# Mutating a minibinder against a Noviherbaspirillum PEP-CTERM protein

The target is a PEP-CTERM protein-sorting domain-containing protein from Noviherbaspirillum.

Target sequence: MVINSISATNCFGTFDSGSSSLATMQTYVNNNSSNFFGGGWTGVVKDDAGGGSTEGNNIFNGIQFALSALGNNTFTLNLTDTNPSAPLNLPATFDLLGVLNGGNVDAAYFFDDILLDTSNNGSYTISFKNNGGQIPGLSHLDILVRDGRNTNVPEPGPLSLLAIGIMGFMWVRRRNQLNA

Starting minibinder: MTPEQHAQRMRAYREHFRRRYERAGIEYDEEDFEEFMEELAKRAPNLTPREVLDVIDAFAEASAEFLRRQ

Modelled complex:
Amino acid sequence: MVINSISATNCFGTFDSGSSSLATMQTYVNNNSSNFFGGGWTGVVKDDAGGGSTEGNNIFNGIQFALSALGNNTFTLNLTDTNPSAPLNLPATFDLLGVLNGGNVDAAYFFDDILLDTSNNGSYTISFKNNGGQIPGLSHLDILVRDGRNTNVPEPGPLSLLAIGIMGFMWVRRRNQLNA
Amino acid sequence: MTPEQHAQRMRAYREHFRRRYERAGIEYDEEDFEEFMEELAKRAPNLTPREVLDVIDAFAEASAEFLRRQ
């Protein structure tokens, strides 16, 4: 799986979640967190491939997710800030789990700290086989996220000093030009 | 990094910079963004996307404080 030309960091598969809903998939991956690159996953959106319905449009950190699987091994992931007059929640980084389902077989693709904005494009290839020994068509795609911004590490003073240094370089020079 | 990945990152950084400028009461200027990114690349070329967003946050706050004292 690829999102915005970024290949998945890792994958896990195959498995059988028994899941037909986003809520059931969320419960499954969090109950099996050692296989899913840790816990704390929030299911944000699911699409039944071929575009009949989209489940979920969940809000996560003030961002609403919309998914469209276009039926040609591509999808769009559209993010909307819930405050459109002051959209300060985008762009953002996420840990992301994309789960392909076909023929009662699942494969999960993990993205570590992926940068997303309003419009994001993805692609996939199904290489797993169903119980009949055939490569299945996509039945659904689930997107789960967790906060990609690691709040357990205090923002280091070096980043703030870097910002202040650049600010001083840019604005002091311009002050000198304006006062000349 | 592919040209497409780089272009997507730059669009995201530009939008973040614009939104932080607007929050801080500073009119967006494309030259400010271009100069900021040039200086950032010179000083710290290997920052993660998360770190770049954090530097932008701090830069906009520092710039607003500086301009407020003018």

All structures and outcomes here are computed predictions, and none has been checked by experiment.

## Step 1: Tyr21Thr + Leu53Val

Tyr21Thr + Leu53Val is expected to hurt, so the starting design remains the incumbent. In the binder's third helix, Leu53 rests against target Pro91, whereas the shorter valine only grazes Pro91 and Leu115. Binder Tyr21 brushes target Trp171, and threonine finds no lasting partner. Binder Ala12 also loses Pro91, so looser packing around that proline may outweigh the backbone hydrogen bonds gained elsewhere.

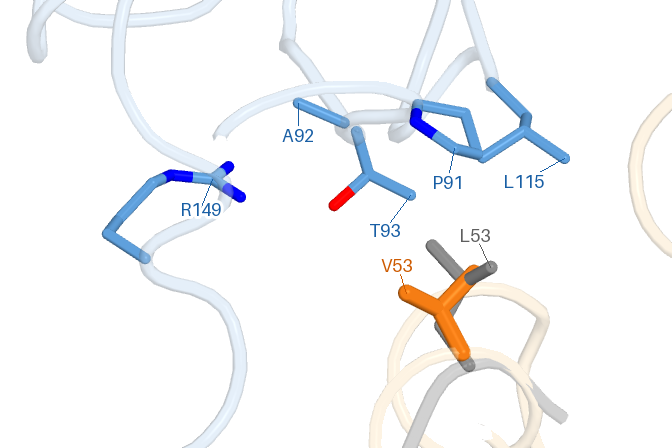
Leu53Val near target Pro91 and Leu115, with the old side chain gray, the new one orange and target residues blue. Throughout, dashed lines are the polar contacts of just the one model drawn; the text counts only contacts that most of the models share.

## Step 2: Ala12Ile + Phe66Arg

With Ala12Ile + Phe66Arg, predicted binding is about the same, and the incumbent stays. Isoleucine keeps alanine's contacts with target Pro91 and Leu115 and adds Asp117. Arginine still lies against target Met167 and Trp171, plausibly through its aliphatic stem, but gives up Arg175. Gains and losses elsewhere may roughly cancel.

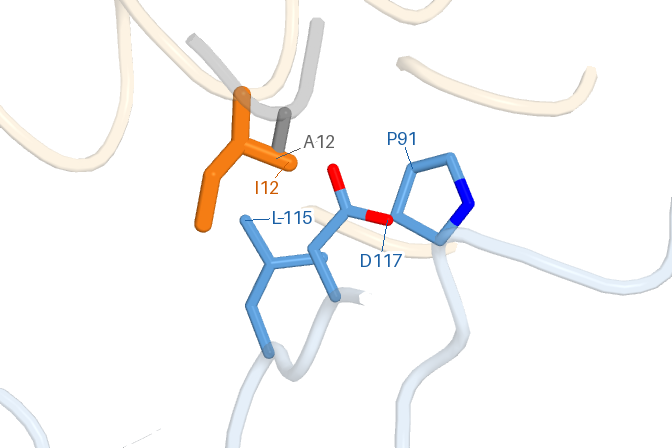
Ala12Ile beside target Pro91, Leu115 and Asp117.

## Step 3: Glu51Gln + Asp54Gln

The Glu51Gln + Asp54Gln variant is expected to be a stronger binder and becomes the incumbent. Binder position 51 touches target Leu159 before and after. Position 54 trades a salt bridge with target Arg149 and a contact with Glu155 for packing against that same leucine. Neutral amides are cheaper to desolvate than carboxylates, which may suit this hydrophobic target helix, though neither mutation can be credited alone.

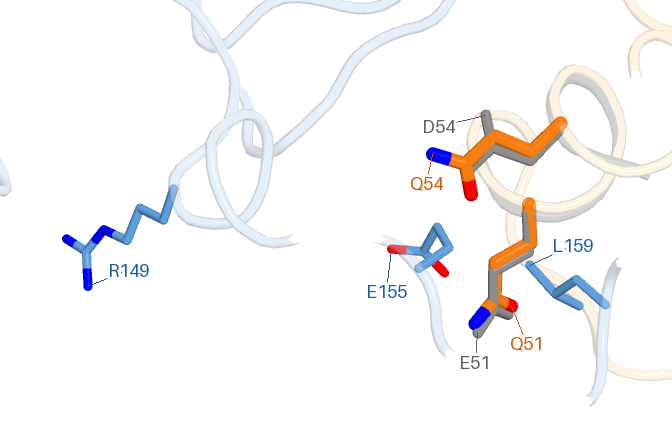
Glu51Gln + Asp54Gln with target Arg149, Glu155 and Leu159.

## Step 4: Val55Glu + Phe59Leu

Val55Glu + Phe59Leu is expected to hurt badly and is dropped. In the incumbent, these third-helix residues cover much of the target helix: valine meets Leu159, Leu162 and Ala163, and phenylalanine meets Ile166, Met167 and Met170. Glutamate keeps Leu159 and has a modelled hydrogen bond to the Ala163 backbone, while leucine retains only Met167. Either the charge on a greasy surface or the loss of the ring's coverage could be responsible.

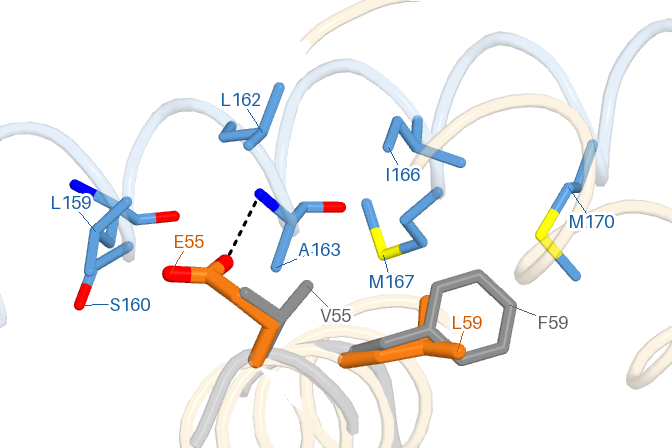
Val55Glu + Phe59Leu along the target helix from Leu159 to Met170.

## Step 5: Arg50Gln + Ala62Phe

A much weaker binder is expected from Arg50Gln + Ala62Phe, so the incumbent holds. Binder Arg50 hydrogen-bonds to target Thr93 and pairs with Asp113; glutamine instead leans on target Arg149 and Asn150. Binder Ala62 touches only target Met167, while phenylalanine also reaches Ser160, Ala163 and Ile164. Binder Pro49 loses target Leu115 as well. Lost polar bonds or awkward extra bulk could explain the result, and this pair cannot separate them.

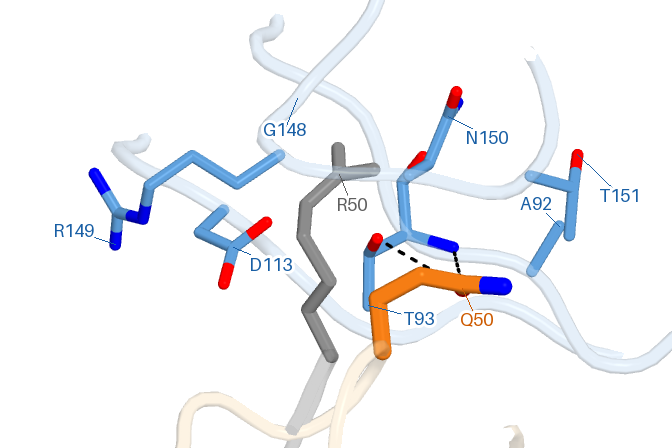
Arg50Gln among target Thr93, Asp113, Arg149 and Asn150.

## Step 6: Gln8Asn + Ser63Val

Gln8Asn + Ser63Val is expected to help, and both mutations are carried forward. In the binder's first helix, Gln8 simply touches target Asn4, whereas the shorter asparagine hydrogen-bonds to its backbone. Binder Ser63 loses its hydrogen bond to target Trp171, and valine only skims Met167. Elsewhere, binder Glu4 gains a hydrogen bond to target Ser5, and binder Glu39 a salt bridge to target Arg173. The new polar pairings may account for the benefit, but each mutation's share is unknown.

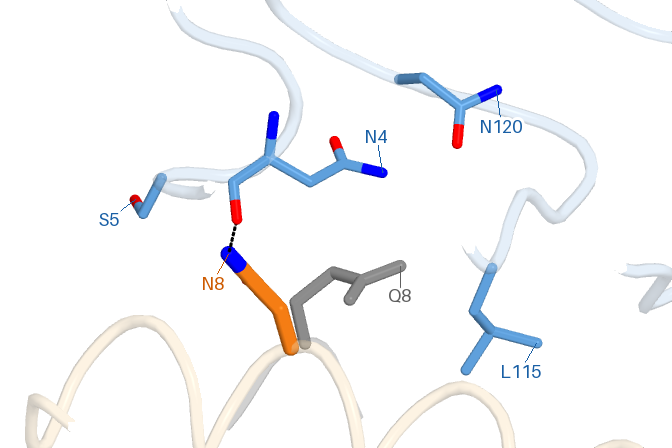
Gln8Asn with target Asn4, Ser5, Leu115 and Asn120.

## Step 7: Phe66Trp

Phe66Trp is expected to make little difference and is not kept. Near the end of the binder's third helix, either ring sits against target Met167 and Trp171. The larger indole finds no new partner, suggesting that phenylalanine already covers the available surface.

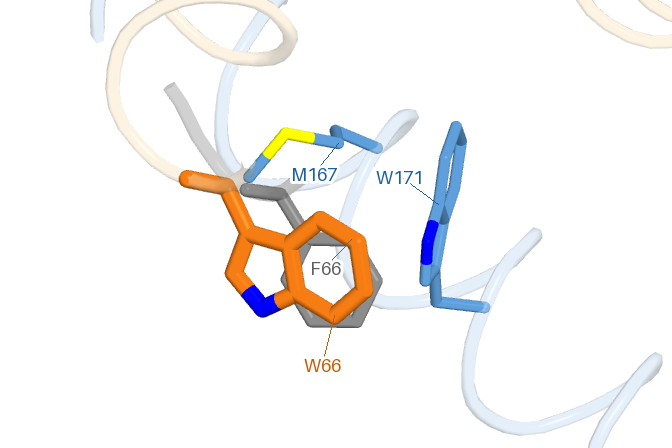
Phe66Trp against target Met167 and Trp171.

## Step 8: Arg50Gln

On its own, Arg50Gln is expected to give a stronger binder, and it joins the incumbent. Arginine's salt bridge to target Asp113 and hydrogen bond to the Asn150 backbone disappear, leaving glutamine in faint contact with target Thr93. Meanwhile, binder Asn8 gains hydrogen bonds to target Asn4 and the Leu115 backbone and meets Ile6, although hydrogen bonds to target Ser5 are lost.

The local contacts do not explain the gain; perhaps releasing arginine lets the first helix seat better. This also makes Ala62Phe the likelier culprit in step 5, though the background has since changed.

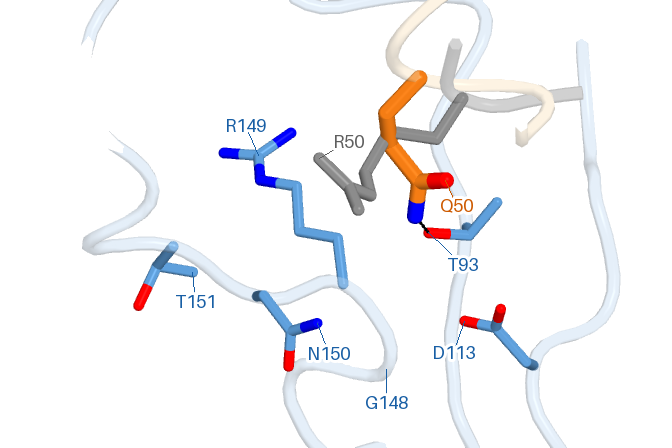
Arg50Gln near target Thr93, Asp113, Asn150 and Thr151.

## Step 9: Asp32Ala + Glu35Leu

Asp32Ala + Glu35Leu is expected to weaken binding greatly and is discarded. In the incumbent's second helix, both acids pair with target Arg174, and Glu35 also engages target Arg173 and Met170. The variant cannot be placed reliably, so its contacts are unknown. Removing the countercharges to these arginines is a plausible cause.

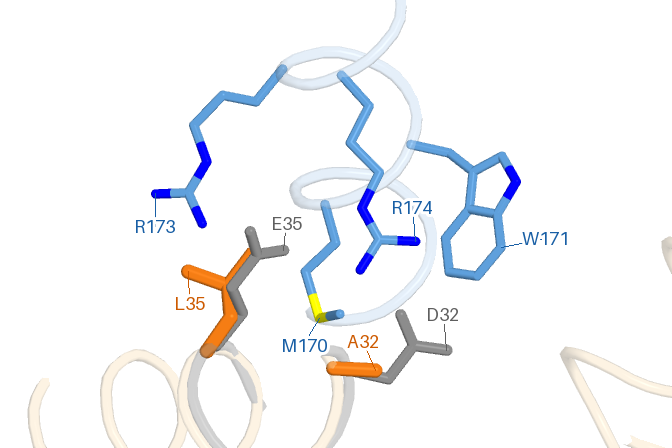
Asp32Ala + Glu35Leu laid onto the incumbent's pose, near target Met170, Arg173 and Arg174.

## Step 10: Asp32Ala

Asp32Ala alone is expected to hurt, leaving the incumbent in place. The salt bridge to target Arg174 goes, and alanine scarcely reaches that residue or Met170. Binder Asp29 takes over the arginine, while binder Val63 loses the contact with target Trp171 that it has in the incumbent. The penalty is milder than in step 9, suggesting that Glu35Leu added to the damage there.

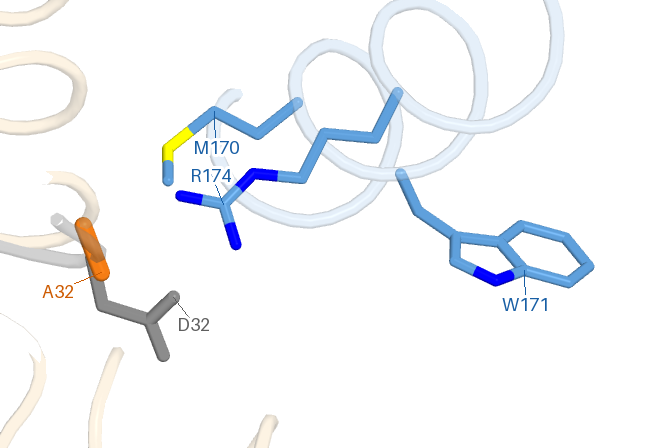
Asp32Ala beside target Met170, Trp171 and Arg174.

## Step 11: Arg23Leu + Asp32Ala

No real change in binding is expected from Arg23Leu + Asp32Ala, and the incumbent stays. Binder Arg23, in the first helix, hydrogen-bonds to the target loop backbone at Pro84 and Ser85. Leucine cannot do so, but remains against target Ser85 and Leu88. Binder Asp29 again replaces Asp32 at target Arg174. The contacts do not show why the earlier Asp32Ala penalty vanishes.

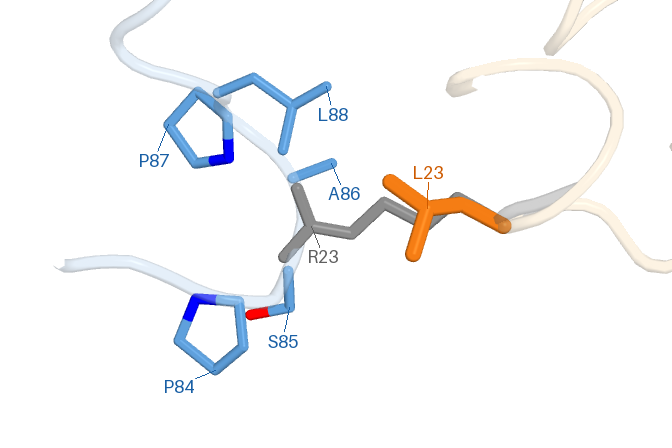
Arg23Leu along the target loop from Pro84 to Leu88.

## Step 12: Gln5Glu + Asn8Gln

The Gln5Glu + Asn8Gln design is expected to be a far weaker binder and is set aside. Binder position 5 loses target Ile6 and finds nothing stable instead. At position 8, glutamine forfeits the hydrogen bonds to target Asn4 and the Leu115 backbone, keeping only glancing contacts. An extra methylene may misplace the amide, consistent with step 6, but the new charge at position 5 could also contribute.

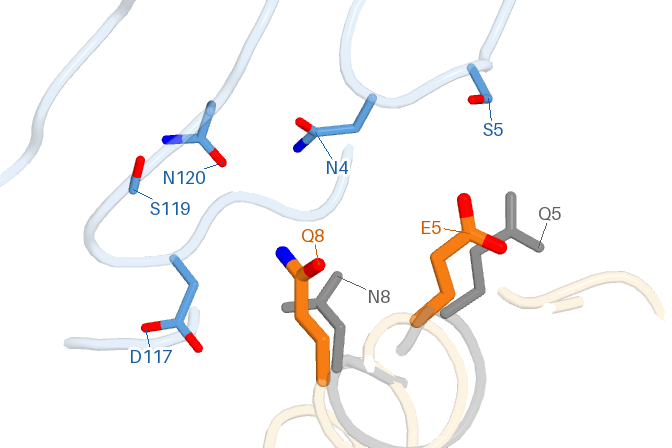
Gln5Glu + Asn8Gln near target Asn4, Asp117 and Asn120, with the old binder laid onto the new pose.

## Step 13: Arg23Leu

Arg23Leu by itself is expected to be neutral and is not adopted. Leucine again gives up the backbone hydrogen bonds to target Pro84 and Ser85 while staying against Ser85 and Leu88. Those bonds may contribute little, or hydrophobic contact may replace them. There is no independent benefit here to explain step 11.

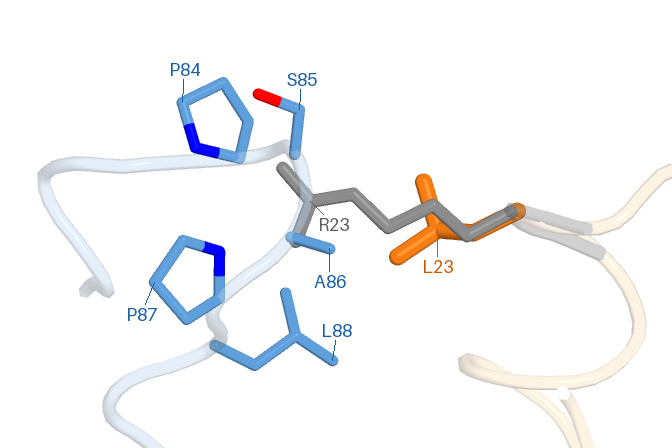
Arg23Leu with target Pro84, Ser85, Ala86 and Leu88.

## Step 14: Glu39Lys + Phe66Ile

Glu39Lys + Phe66Ile is expected to yield a weaker binder, so neither mutation is kept. Lysine preserves the second helix's contacts with target Ile166 and Phe169, but replaces the salt bridge to Arg173 with a like charge. Isoleucine retains phenylalanine's target partners, Met167 and Trp171. Since binder position 66 has tolerated other residues, the charge reversal is the likelier cause, though it is not isolated.

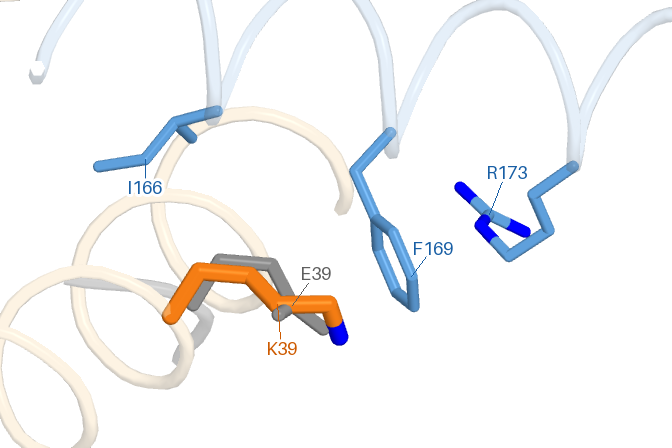
Glu39Lys beside target Ile166, Phe169 and Arg173.

## Step 15: Glu4Arg + Glu39Asp

Glu4Arg + Glu39Asp is expected to hurt severely, and the incumbent stands. Beforehand, binder Glu4 touches target Ser5, and binder Glu39 spans target Ile166, Phe169 and Arg173. No trustworthy arrangement emerges for the variant. Aspartate may be too short to combine packing with a salt bridge, or arginine may disturb the first helix's fit.

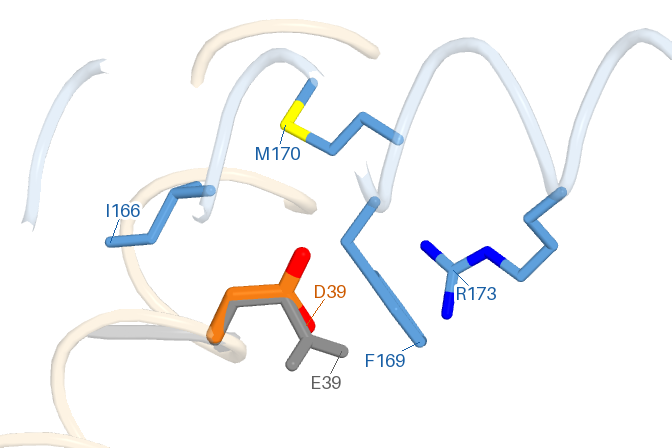
Glu39Asp laid onto the incumbent's pose, near target Ile166, Phe169 and Arg173.

## Step 16: Arg19Asn + Leu53Tyr

With Arg19Asn + Leu53Tyr, a much weaker binder is expected, and the pair is rejected. Binder Arg19 hydrogen-bonds to the target Leu90 backbone and pairs with Asp117; the short, neutral asparagine merely brushes target Arg149. The bulkier tyrosine meets target Thr93 instead of Pro91. The binder shifts, losing contacts with target Asn4, Ser5 and Ile6, and either mutation could have displaced it.

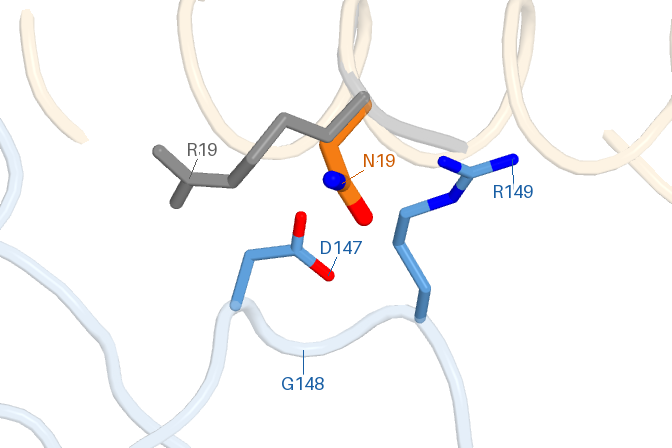
Arg19Asn near target Asp147, Gly148 and Arg149, with the old binder laid onto the new pose.

## The final design and what the target wants

The best design is the incumbent from step 8, carrying Gln8Asn + Arg50Gln + Glu51Gln + Asp54Gln + Ser63Val. It is expected to be a far stronger binder than the starting design, and its interface is modelled with confidence.

Final sequence: MTPEQHANRMRAYREHFRRRYERAGIEYDEEDFEEFMEELAKRAPNLTPQQVLQVIDAFAEAVAEFLRRQ

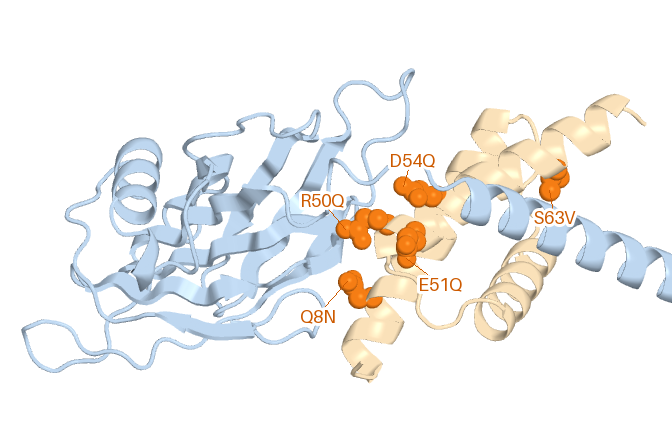
The final complex, with the target pale blue, the binder pale orange and side chains that differ from the start as orange spheres.

Along the target helix from Leu159 to Trp171, the predictions favor a mostly hydrophobic binder face: Phe36, Leu40, Val55, Phe59, Ala62, Val63 and Phe66. They prefer neutral glutamines at binder positions 50, 51 and 54, even at the price of salt bridges. Opposite target Arg173 and Arg174, however, they favor acids, supplied by binder Asp32, Glu35 and Glu39.

On the target's loops and strands, the predictions favor a short amide at binder position 8, hydrogen-bonded to target Asn4 and the Leu115 backbone. They also retain the long, basic binder Arg19 reaching target Leu90 and Asp117, and binder Leu53 against target Pro91. Binder positions 12, 23 and 66 appear more forgiving.

The changes to avoid, inferred mostly from paired mutations, are charge at binder position 55, a smaller residue at 59, bulk at 62, resizing 53, shortening 19, lengthening 8, and removing, reversing or shortening the acids that face the target helix's arginines.